The target was an RNA-binding protein from a Clostridiaceae bacterium.

Target sequence: MTSFVHDIRPGMVVRSVAGHDKNSSYLVLQTAADRVWLCDGSSRPVSKLKLKNVRHVRIVDPDEQTEFLEDLQKLGDDGQKNARIRQLLSPYNLKHPLNPARNEGGT

Starting minibinder sequence: MSYEEKERIVEELIAMFVEAIFRGDKERFREARRRLYRLMRESAESYRIIIRNVRKAIERLRREPPSEAVQTAIELLEQMLEYAELLDEAANQ

Here is the predicted structure of the unmutated complex.
Amino acid sequence: MTSFVHDIRPGMVVRSVAGHDKNSSYLVLQTAADRVWLCDGSSRPVSKLKLKNVRHVRIVDPDEQTEFLEDLQKLGDDGQKNARIRQLLSPYNLKHPLNPARNEGGT
Amino acid sequence: MSYEEKERIVEELIAMFVEAIFRGDKERFREARRRLYRLMRESAESYRIIIRNVRKAIERLRREPPSEAVQTAIELLEQMLEYAELLDEAANQ
């Protein structure tokens, strides 16, 4: 039984709060028990979902985006799915950088 | 919609959110959560009303005898304030 605090559902946008991918945003594609399968359409495309425990993510947008998920399943091509997911996530990826050195460019 | 009507709706949704947690009613909790988060995105006025009233609800809950339900309600309302911070940054000109 999922607790109220960890009530993460498919279609939500979450942010990682631990590990190498800390502060990255993902679309939740699947859930089971205390686990979530995440996609960013880039380093974690639909063919290579990231598995995390619910305790290591934070809900950013609890909109389950039912229509988006339905539309996603209608696409026959993973590249098209990944592109749509990248578009969905772009507003969230720049909101809370936890790495202040990110904007250091070249030499 | 007038400010007073928006505030009444927000107060009702926060009460529904908290009551659902106390009753263990996940379906009603999910409905209240969805509607509150959607309203925050719809206008700056709704956003401010929600933030103000969520803070009031947290203050009242902190005066209640400690319980798992009280702690859960506070934690989830604080999570809503964290989401509001994300929206504030996104809404900057």

All structures and effects on binding described here were computed, not measured.

The first candidate carried Y37N, replacing a tyrosine on the binder's second helix that packed against the target's P62. After this mutation, the binder was predicted to bind as before, and the starting design remained the baseline. N37 still reached P62, and as the binder shifted, its K26, F29 and R30 made new contacts with the target's D7. The aromatic ring seemed dispensable in this arrangement.

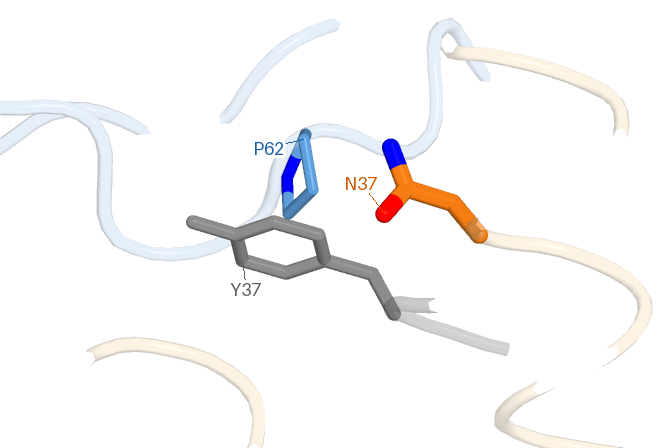
Y37N beside the target's P62, with the old side chain in gray, the new one in orange and the target residue in blue. The close-ups each come from a single predicted structure, whose polar contacts are dashed; some don't hold up in repeat predictions, and the text doesn't count them.

The next candidate combined F29M, R33L and L86S. F29 had rested on the target's F4, R33 had held D7 by a salt bridge and a backbone hydrogen bond while touching P62, and L86 had grazed R15 and V60. With all three in place, binding was expected to fall sharply, and the complex could not be modelled reliably. Leucine cannot reproduce arginine's polar bonds, but no single mutation could be blamed.

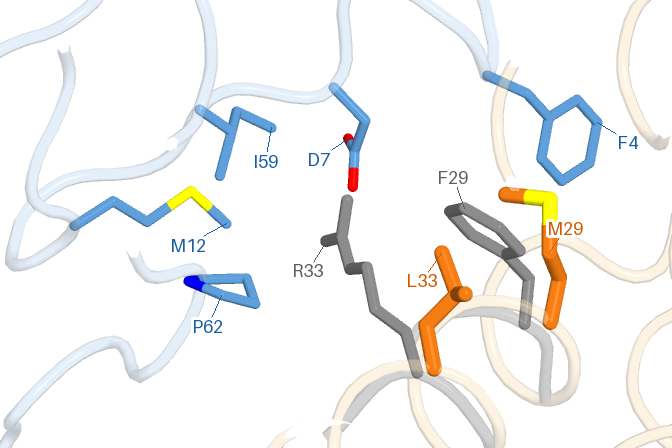
R33L and F29M laid onto the earlier pose, near the target's F4, D7, M12, I59 and P62.

R41E reversed the charge of a second-helix residue that formed salt bridges with the target's D61 and D63. According to the model, it greatly diminished binding, leaving no dependable docking arrangement. A glutamate facing these aspartates presumably turned attraction into repulsion.

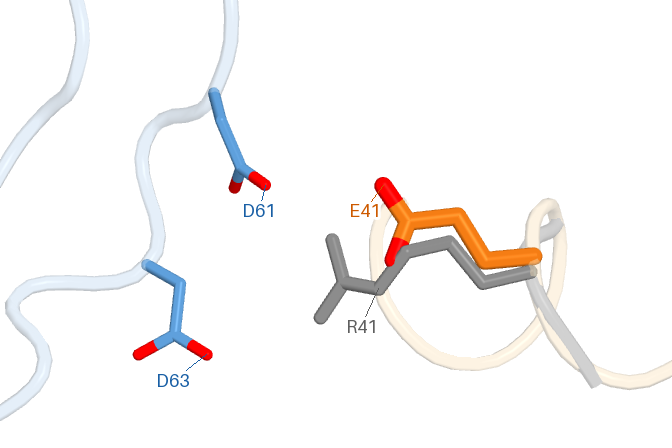
R41E laid onto the earlier pose, with the target's D61 and D63.

I21A shortened a first-helix side chain that lay against the target's F4. This candidate was predicted to bind less tightly than the baseline, and its placement became uncertain. Alanine was probably too small to cover its share of the phenyl ring.

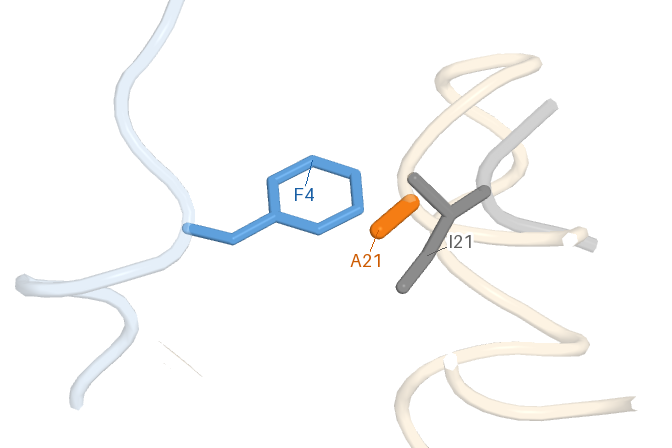
I21A next to the target's F4.

K26H, F29Y and T72L were tried together. K26 had packed on the target's S3 and F4, F29 on F4, and T72, on the fourth helix, had brushed F4 and V5. The combination strongly disfavored binding in the prediction, and no trustworthy complex emerged. Reshaping several neighbors of F4 at once may have spoiled its fit, though their separate effects were unknown.

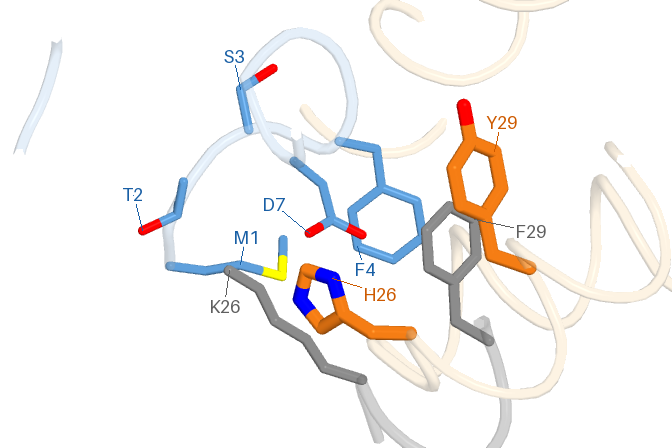
K26H and F29Y near the target's M1, T2, S3, F4 and D7.

Y83T replaced a fourth-helix tyrosine that leaned on the target's V60 and D61. After this mutation, the binder was predicted to bind much more tightly, and it became the baseline. The binder repositioned, with T83 hydrogen bonding to the target's R15 and the backbone of I59. On the second helix, R33 now reached I59, and Y37 spread over I59 and V60. The bulky ring had probably held the binder off this strand, whereas threonine let it approach and offered a short polar group.

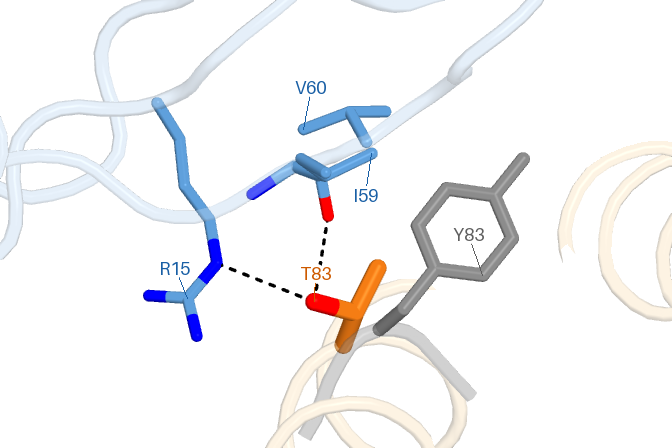
Y83T with the target's R15, I59 and V60, the old binder laid onto the new pose.

A91L enlarged a residue near the binder's C-terminus that packed on the target's R102. Binding was expected to drop far below the baseline. L91 only skimmed the target's P91 and Y92, while the binder's Y37 lost I59 and its R41 lost Y92. The extra bulk may have disturbed the seating of the binder without adding useful packing.

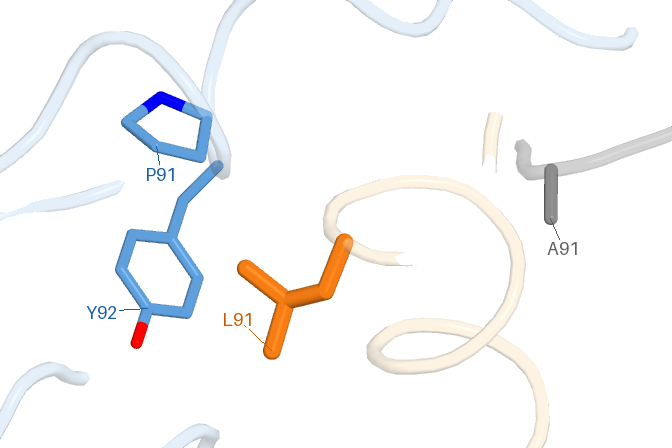
A91L near the target's P91 and Y92, the old binder laid onto the new pose.

L86E put a charge on the fourth helix where leucine now touched the target's R15, N23 and L94. The model indicated enhanced binding, and the mutation joined Y83T in the baseline. E86 kept the packing on R15 and formed salt bridges with both R15 and R58, while the binder's T83 switched its hydrogen bond from R15 to R58. A carboxylate evidently suited this basic patch better than a hydrocarbon did.

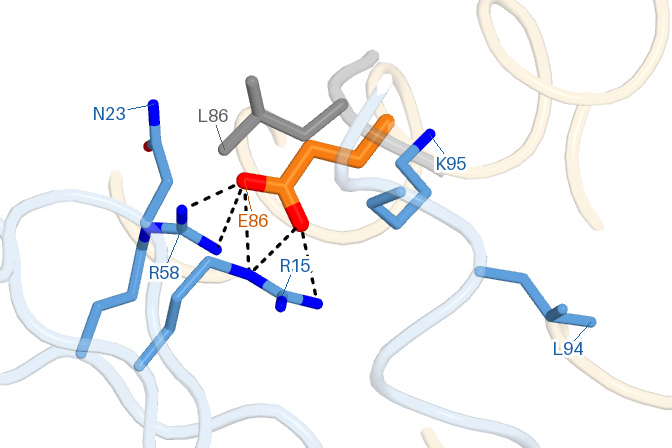
L86E among the target's R15, N23, R58, L94 and K95.

Another candidate brought together I21R, F29V and E82Q. I21 and F29 had both contacted the target's F4, and E82 had formed a salt bridge with R58. It was predicted to bind far less tightly than the baseline, with no credible placement on the target. Each mutation had a plausible cost: a charge beside F4, less cover for that ring, or a neutral partner for R58.

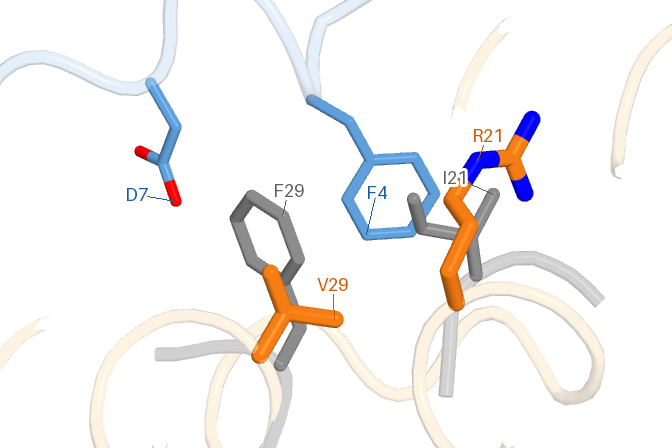
F29V and I21R with the target's F4 and D7.

F29K, on its own, exchanged the phenylalanine packed against the target's F4 for lysine. It heavily disfavored binding in the model, which again could not settle on a complex. A flexible, charged side chain was probably a poor substitute for this nonpolar ring.

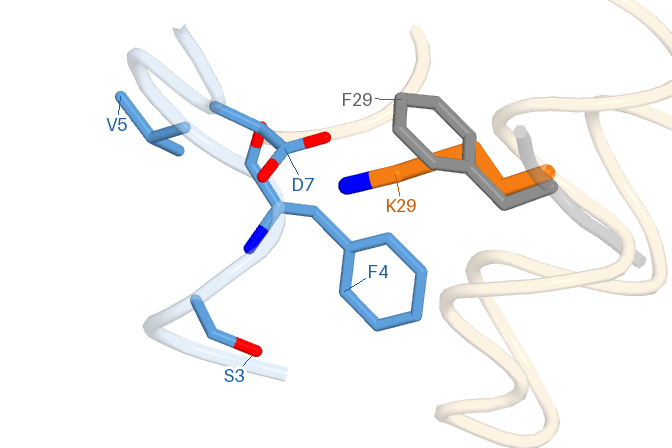
F29K laid onto the earlier pose, near the target's S3, F4, V5 and D7.

L76F enlarged another neighbor of the target's F4, this time on the fourth helix. After the mutation, the binder was expected to bind about as before, so leucine was kept. F76 touched both F4 and H6, and the binder shifted. The site appeared to accept a larger hydrophobic residue without rewarding it.

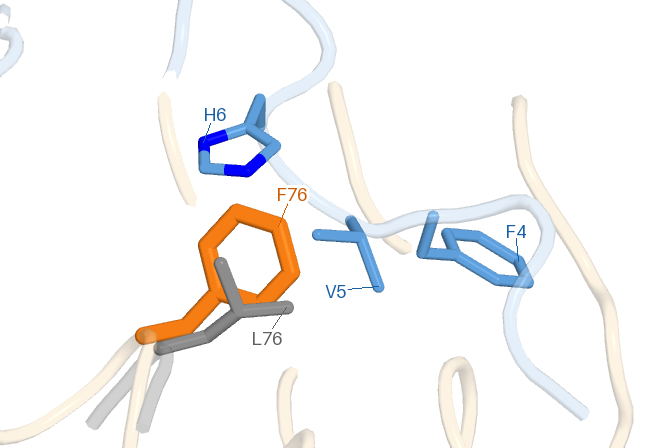
L76F with the target's F4, V5 and H6.

V70L altered a fourth-helix residue with no persistent contact with the target. Predicted binding stayed level, and the baseline was unchanged. Leucine also stayed clear of the target, which likely explained the indifference.

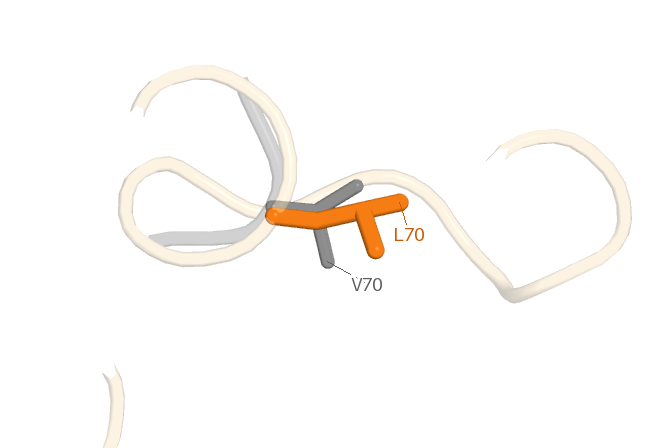
V70L, with no target residue close enough to be drawn.

F29M, S43D and E86L formed the next candidate. F29 had packed on the target's F4, S43 sat in a loop without lasting target contacts, and E86 had bridged R15 and R58. The model pointed to much weaker binding. M29 touched F4 and D7, and D43 made no contact, but L86 lost its hold on the target and the binder's T83 lost its bond to R58. Undoing L86E probably contributed, although the other mutations could have added to the damage.

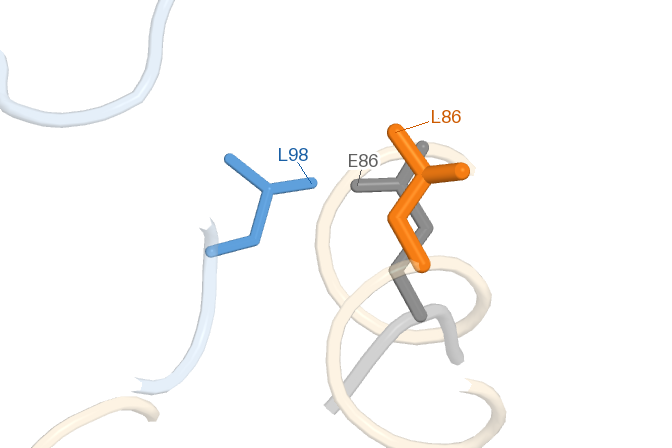
E86L with the target's L98, the old binder laid onto the new pose.

R38K swapped one basic residue for another at a second-helix position paired with the target's D63. This candidate was expected to bind about as well as the baseline and was not adopted. K38 did not maintain the salt bridge, suggesting that this pairing contributed little.

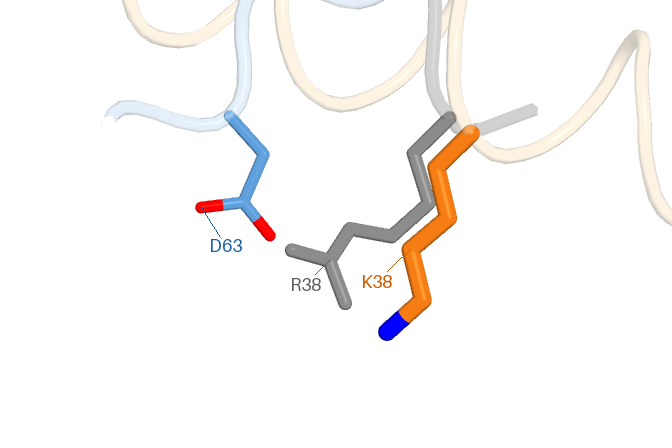
R38K and the target's D63.

S46G, T72V and Q79E came as a set. S46, on the third helix, had no regular target contact, T72 packed on the target's V5, and Q79 on R58. Together they favored binding in the prediction, and all three entered the baseline. G46 remained out of contact, V72 still met V5, and E79 kept R58 while adding packing on I59 and a hydrogen bond to its backbone. That bond and a more hydrophobic partner for V5 were plausible explanations, but no mutation was tested alone.

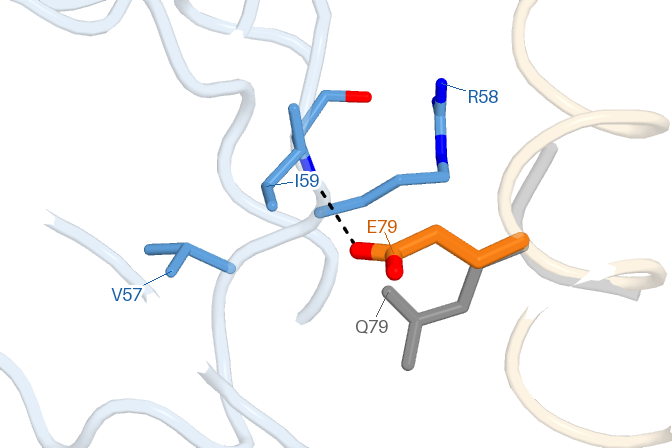
Q79E beside the target's V57, R58 and I59.

Y37M revisited the tyrosine that by now lay across the target's I59, V60 and P62. After this mutation, the binder was predicted to bind much more loosely. M37 retained V60 and P62 but lost I59, and as the binder moved, its E79 let go of I59 and its T83 of R58. Asparagine had been tolerated here at the start, so the ring probably became important once Y83T had reseated the binder.

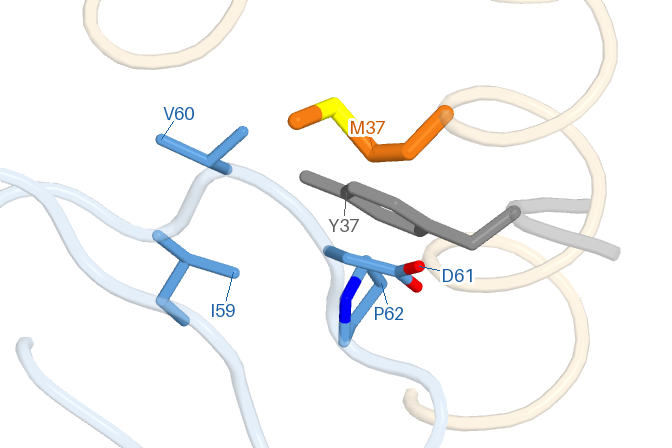
Y37M with the target's I59, V60, D61 and P62.

K26E, F29M and V72I were then combined. K26 had packed on the target's S3, F4 and D7, with a hydrogen bond to the S3 backbone and a salt bridge to D7. F29 had contacted F4, and V72 had contacted V5. Binding was expected to decrease steeply. In a shifted complex, E26 kept only F4, M29 touched F4 and D7, and I72 left V5 to graze M1 and F4. Placing an acid near D7 was a likely cost, though its effect could not be separated from the others.

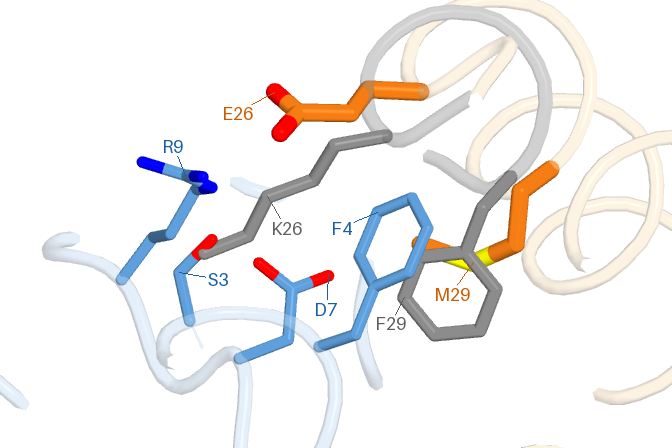
K26E and F29M near the target's S3, F4, D7 and R9.

F22W enlarged a first-helix residue that made no sustained contact with the target. The model suggested essentially no effect on binding, and the baseline stood. W22 just reached the target's M1, apparently too lightly to matter.

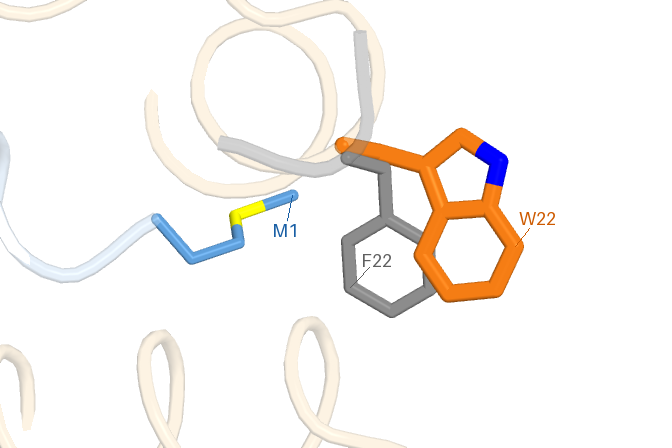
F22W and the target's M1.

A90M lengthened a fourth-helix residue that packed on the target's L94. This candidate was predicted to bind about as well as the baseline and was not kept. M90 still met L94, as the binder's E86 now did too, but the added bulk seemed to bring no advantage.

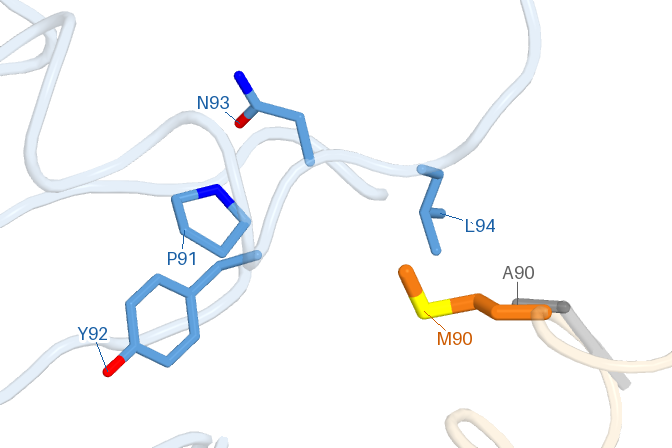
A90M near the target's P91, Y92, N93 and L94.

The best design overall carried S46G, T72V, Q79E, Y83T and L86E. It was predicted to bind far better than the starting design, with a confidently modelled interface.

Final sequence: MSYEEKERIVEELIAMFVEAIFRGDKERFREARRRLYRLMRESAEGYRIIIRNVRKAIERLRREPPSEAVQVAIELLEEMLETAEELDEAANQ

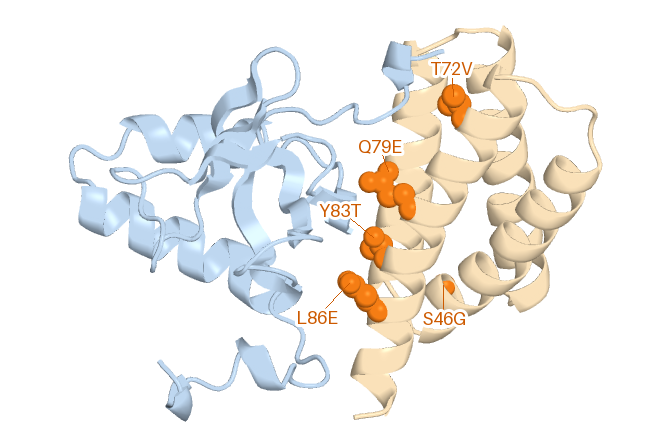
The final complex, with the target in pale blue, the binder in pale orange and the side chains that differ from the start as orange spheres.

For this target, the predictions favored a hydrophobic cradle around its F4, built from the binder's I21, F29 and L76, with V72 against the neighboring V5. Shrinking position 21 or charging position 29 was unfavorable, whereas position 76 accepted either leucine or phenylalanine.

They also favored complementary charges. The binder's K26, R30 and R33 faced the target's D7, and its R41 faced D61, while its E82 and E86 met the basic patch of R15 and R58. The evidence was clearest for a basic residue at 41 and an acidic one at 86, since each position was changed alone. The binder's R38 pairing with D63 appeared optional.

Along the target's I59 and V60, the predictions favored a small, hydrogen-bonding threonine at binder position 83, with the broad ring of Y37 alongside and E79 reaching the backbone. They argued against tyrosine at 83, leucine at 91, methionine at 37 in the reseated binder, and acids facing the target's aspartates. Larger side chains at binder positions 22, 70 and 90 brought no predicted gain.